The target is a DUF4258 domain-containing protein from Chlorobiaceae.

Target sequence: MLLFSKHLCEMLVQRNIADLWVQQAFNEPDYIESYDDGTRHYLKQIVENENRWLRVVVNIDEIPNKGVTAFFDRRLRGKT

Starting minibinder sequence: NILEELRKENKAVADELERVFREVGLLDEEEAKDIKIDQLFQFIVVLKMGLSLEELEEDFKGSDFMRKLIKRLKEKAANQ

All structures and binding effects described here are computed predictions; none are measured.

The first variant makes two replacements in the binder, Gln42 to Asp and Leu51 to Val, and its predicted binding is far stronger than that of the starting design. The start cannot be placed reliably on the target, so there are no old contacts to compare. Asp42, in helix 3, forms a salt bridge with target Arg15 and hydrogen bonds with target His7 and Thr69, partners well suited to a carboxylate. Val51, in a loop, rests against target Phe71. Neither replacement can be credited alone, and both pass into the template, the best design so far, on which the next variant is built.

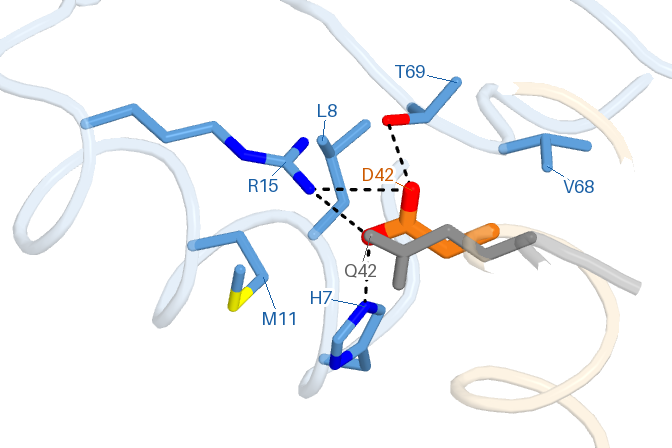
Gln42 to Asp near target His7, Arg15 and Thr69, with the old side chain gray, the new one orange and target residues blue. Dashes in these pictures mark polar contacts in a single prediction; only those that persist from model to model count as bonds in the text.

Binder Glu9 to Arg, in helix 1, probably makes no real difference to predicted affinity. Glu9 pairs with target Lys66 but lies close to the negative target Glu62. Arginine keeps the backbone hydrogen bond to target Asn59 and now puts a positive charge near Lys66, perhaps trading one repulsion for another. The template keeps Glu9.

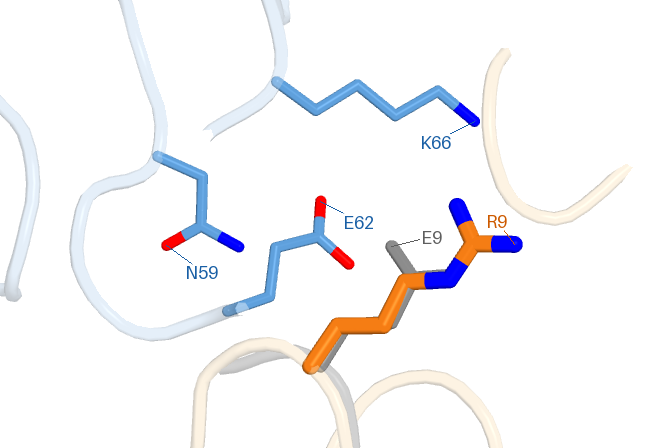
Glu9 to Arg, with target Asn59, Glu62 and Lys66.

Carrying Val13 to Lys and Val45 to Thr, the binder is predicted to bind far worse than the template. Lys13 adds a salt bridge to the existing contact with target Asp37, and Thr45 still touches target Val57, but binder Glu9, Asn10 and Phe41 all lose interactions with target Asn59. Those losses, or a hydroxyl set against a nonpolar surface, may outweigh the new ion pair. Both valines stay.

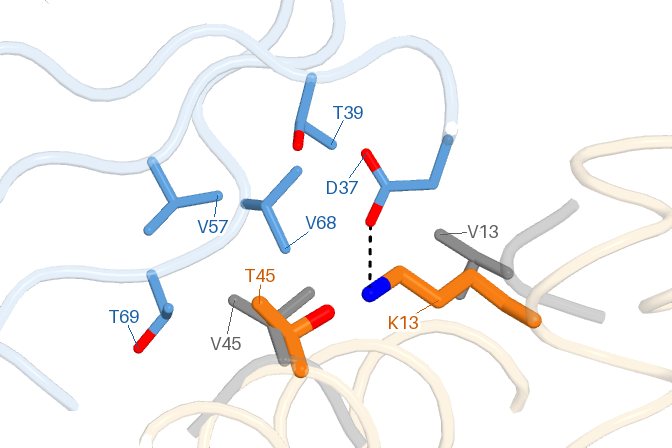
Val13 to Lys and Val45 to Thr, with target Asp37, Val57, Val68 and Thr69.

The predicted outcome for binder Val46 to Met, compared with the template, is a gain. From helix 3, valine touches target Thr69 and Phe71; methionine keeps Phe71 and exchanges Thr69 for target Arg15. Its longer, flexible side chain plausibly spans the space between the aromatic ring and the arginine better. Met46 joins the template.

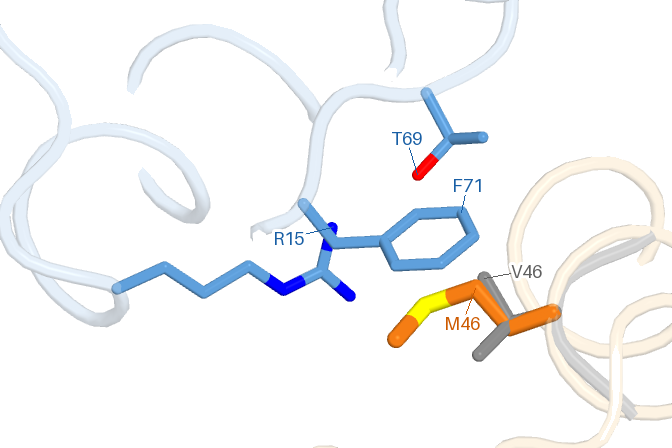
Val46 to Met beside target Arg15, Thr69 and Phe71.

For the variant with binder Asp42 to His and Met49 to Glu, affinity is estimated to be far lower than the template's. No reliable bound arrangement emerges, so only the old contacts offer clues. Histidine lacks the negative charge that pairs with target Arg15, while glutamate brings a charge to where methionine lies against target Tyr35, His41, Arg55 and Phe71. Either could be responsible, and neither is kept.

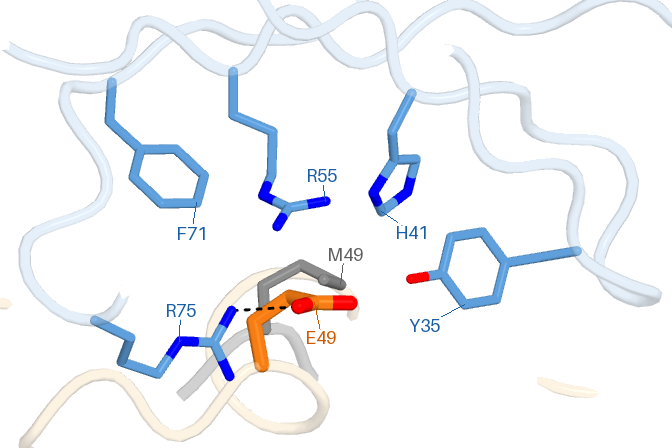
Met49 to Glu among target Tyr35, His41, Arg55, Phe71 and Arg75.

With Phe60 to Ile in the binder's helix 4, modelled binding is weaker than for the template. Phenylalanine only grazes target His7 and Arg15, and isoleucine makes no lasting contact. So small a direct difference hardly explains the result, though binder Asp59 also leaves target Met11, which suggests an indirect effect on the helix. Phe60 stays.

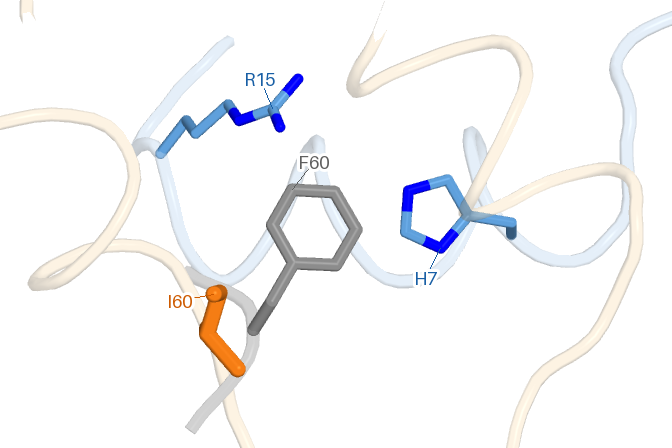
Phe60 to Ile, with target His7 and Arg15.

The next variant changes binder Glu9 to Ser, and its predicted binding is on par with the template's. Serine gives up the salt bridge to target Lys66, but keeps the backbone bond to target Asn59 and adds hydrogen bonds to that residue and target Glu62. With the repulsion from Glu62 also gone, gains and losses appear to balance. The template is unchanged.

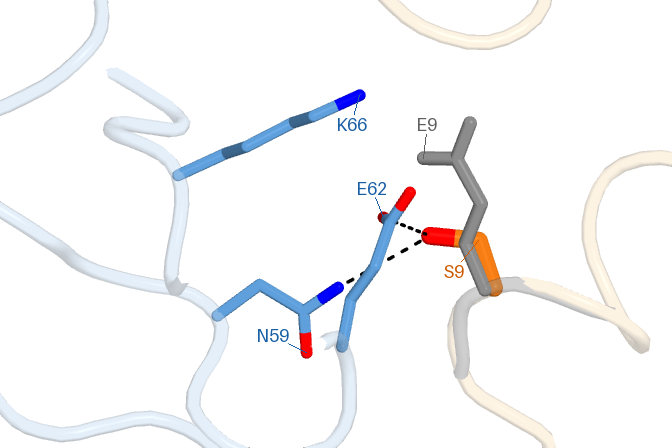
Glu9 to Ser near target Asn59, Glu62 and Lys66.

Binder Phe41 to Tyr together with Asp59 to Gly probably brings a large loss in predicted affinity. Phe41, in helix 3, lies against target Asn59 and Val68, whereas tyrosine retains only Val68. Glycine makes a backbone hydrogen bond to target Gln14 but forfeits the aspartate's salt bridge to target Arg15 and its contact with target Met11; it may also loosen helix 4. The two effects cannot be separated, and both replacements are dropped.

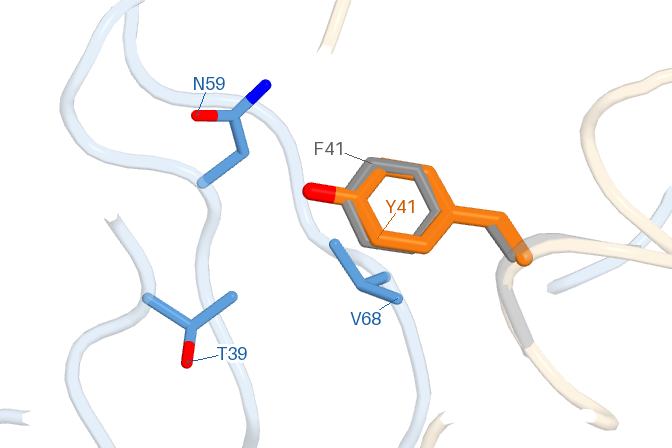
Phe41 to Tyr, with target Thr39, Asn59 and Val68.

Carrying Glu9 to Leu and Lys48 to Ile, the binder is expected to bind far worse than the template. Leu9 merely brushes the target and Ile48 finds no steady partner, so the salt bridges to target Lys66 and Asp37 disappear, along with hydrogen bonds to target Asn59. Nonpolar side chains seem a poor match for this polar region, although neither is tested alone. The template keeps both charged residues.

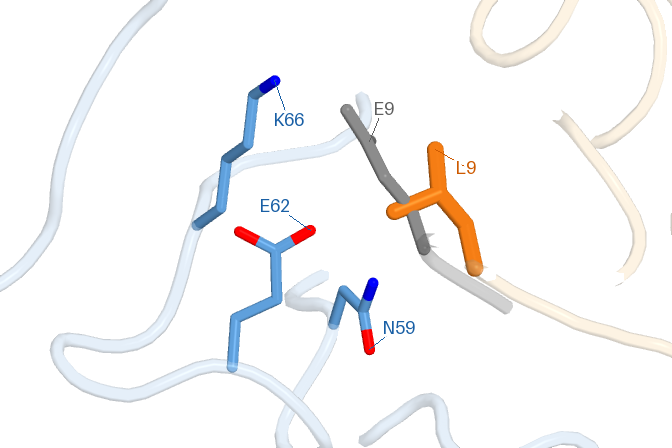
Glu9 to Leu beside target Asn59, Glu62 and Lys66.

Against the template, the computed outcome for binder Met49 to Gln is a wash. Glutamine, similar in length, preserves the helix 3 contacts with target Arg55 and Phe71 and the backbone hydrogen bond to target Arg75. Where methionine leans on target Tyr35 and His41, the amide hydrogen bonds to them, apparently an even exchange. Met49 remains.

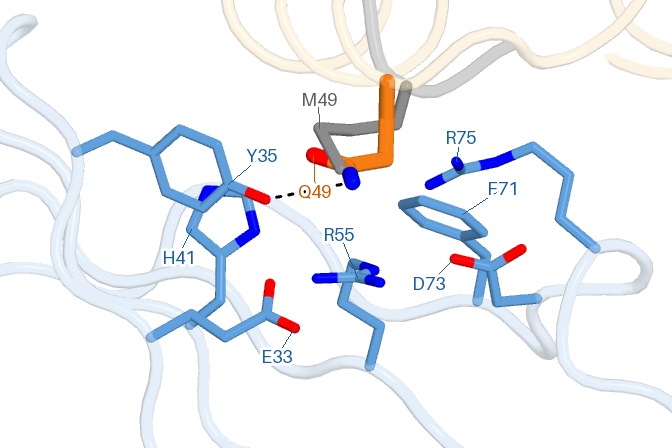
Met49 to Gln among target Tyr35, His41, Arg55, Phe71 and Arg75.

The affinity of the binder's Met49 to Asp variant is estimated to be lower than the template's. Aspartate gains salt bridges with target Arg55 and Arg75, yet loses target Tyr35, His41 and Phe71 and sits near the like charge of target Asp73. Since glutamine is tolerated, the likely trouble is short reach or negative charge rather than polarity itself. The replacement is not kept.

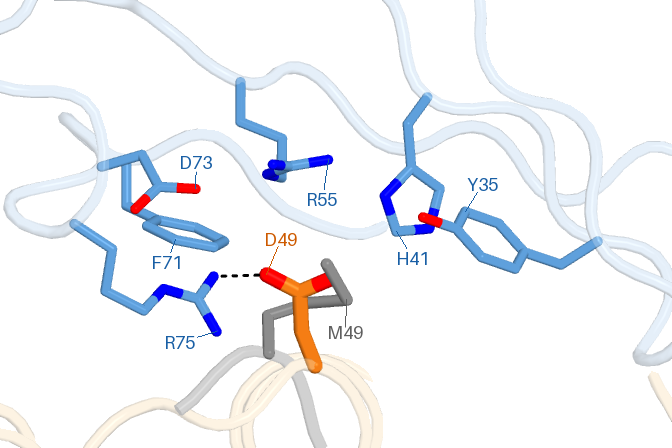
Met49 to Asp, with target Tyr35, His41, Arg55, Phe71, Asp73 and Arg75.

With binder Asn10 to Arg and Lys48 to Arg in place, predicted binding is far weaker than for the template. Asn10, in a loop, hydrogen bonds to target Asn59 and the backbone of target Asp37; Arg10 loses both bonds and only skims Asp37. Arg48 preserves the lysine's salt bridge to Asp37. The contacts point toward position 10, but this paired change cannot prove it. Neither arginine is adopted.

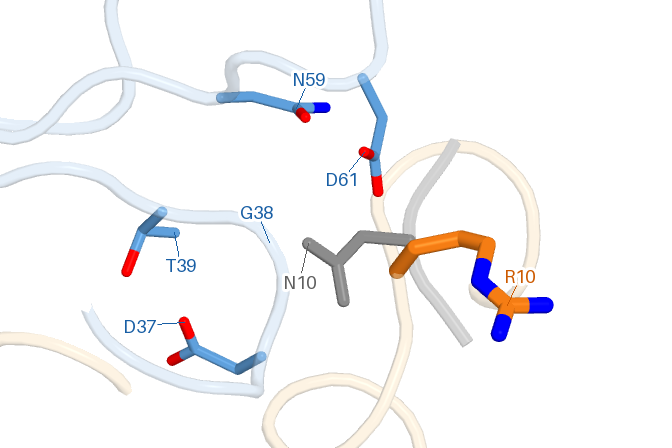
Asn10 to Arg near target Asp37, Asn59 and Asp61.

Next comes binder Asp38 to Thr, in helix 3, whose modelled binding matches the template's closely. Threonine still sits against target Ser5 and His7 but lacks the aspartate's hydrogen bond to Ser5, suggesting that this bond contributes little. The template retains Asp38.

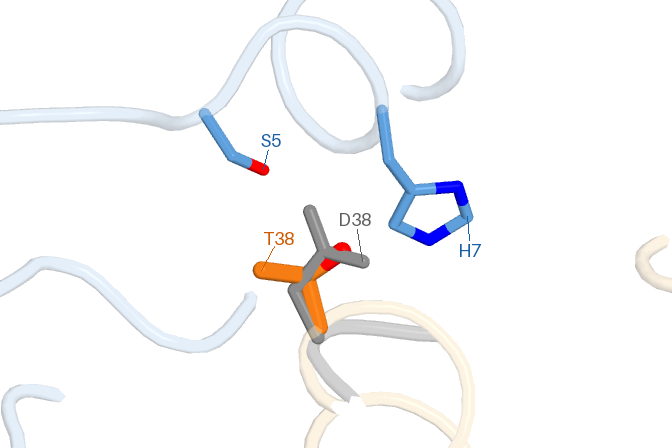
Asp38 to Thr, with target Ser5 and His7.

For binder Met46 to Thr, the prediction is a probable loss in affinity relative to the template. Threonine touches target Thr69 and Phe71 and no longer reaches target Arg15, the same pattern seen with valine. That both short, branched residues fall behind methionine supports the idea that reach matters here. Met46 stays.

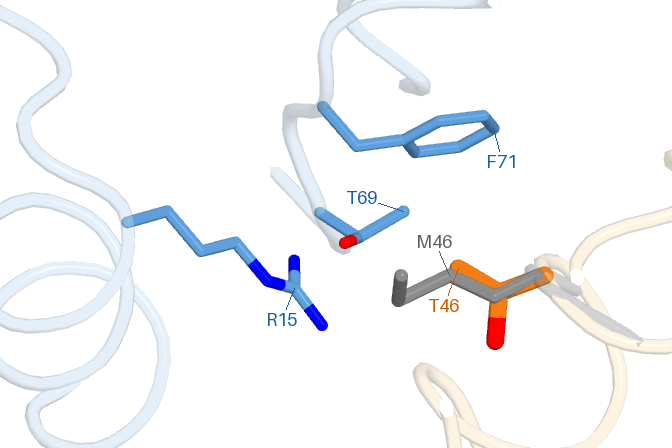
Met46 to Thr beside target Arg15, Thr69 and Phe71.

Carrying Asn10 to Tyr and Gln39 to Tyr, the binder is predicted to bind far worse than the template. Tyr39, in helix 3, touches target His7 as glutamine does. Tyr10, however, has no stable contact in place of the hydrogen bonds to target Asp37 and Asn59, and neighboring binder Glu9 loses its hold on target Asn59, Glu62 and Lys66. Bulk at position 10 is again a suspect, though again not isolated. Both replacements are discarded.

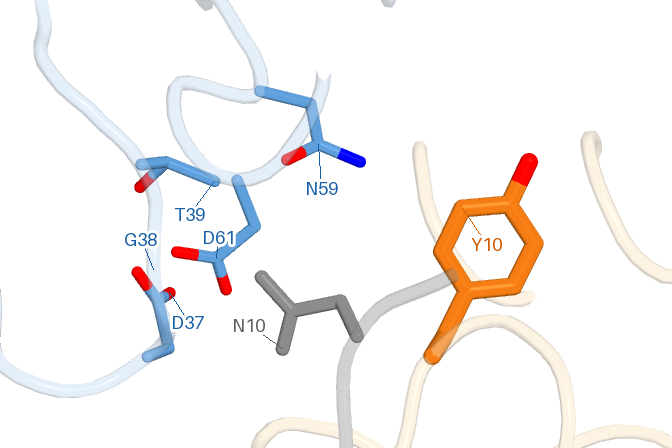
Asn10 to Tyr, with target Asp37, Asn59 and Asp61.

The computed outcome for binder Met46 to Trp with Asp59 to Asn is a large loss against the template. Trp46 keeps target Phe71, while the new asparagine leaves target Met11 and only just reaches target Arg74. Both positions lose target Arg15, and the binder shifts on the target. The bulky ring, the missing charge or both could cause this, and neither replacement is carried forward.

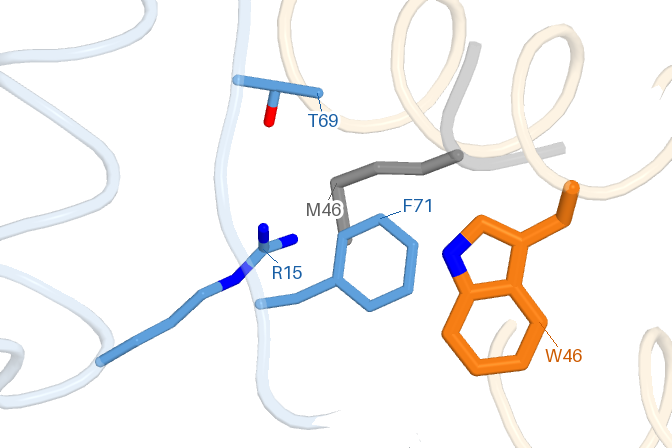
Met46 to Trp near target Arg15, Thr69 and Phe71.

The best design overall carries Gln42 to Asp, Val46 to Met and Leu51 to Val, and is predicted to bind far better than the start, with a confidently modelled interface.

Final sequence: NILEELRKENKAVADELERVFREVGLLDEEEAKDIKIDQLFDFIVMLKMGVSLEELEEDFKGSDFMRKLIKRLKEKAANQ

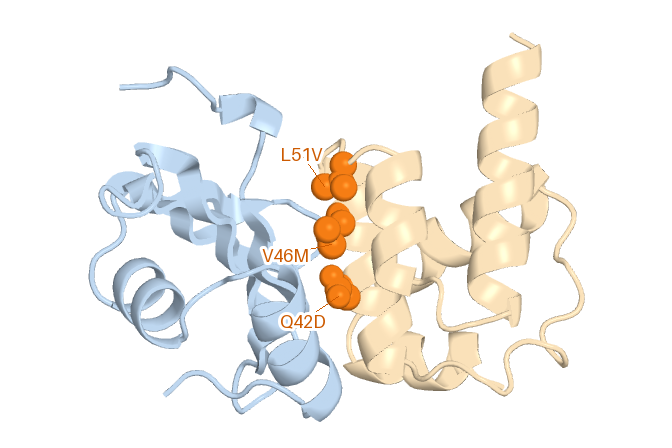
The final complex, with the target pale blue, the binder pale orange and side chains that differ from the start as orange spheres.

For this target, the predictions favor an interface carried by binder helix 3. Its polar center is Asp42, facing target His7, Arg15 and Thr69. Around it, nonpolar Phe41, Val45 and Met46, with loop residue Val51, cover the target's strands at Val57, Val68 and Phe71. Single replacements give the firmest guidance: position 46 favors long, flexible methionine over valine or threonine, position 49 a long neutral side chain such as methionine or glutamine over aspartate, and position 60 phenylalanine over isoleucine.

Paired replacements suggest, less firmly, keeping the binder's compact, hydrogen-bonding Asn10, a positive charge at 48 for target Asp37 and a negative one at 59 for target Arg15. Binder position 9 tolerates arginine or serine, and 38 tolerates threonine. The predictions argue against negative charge at 49 and, tentatively, against bulky residues at 10 or 46 and a polar one at 45. They give no reason to add a salt bridge at the expense of existing packing and hydrogen bonds.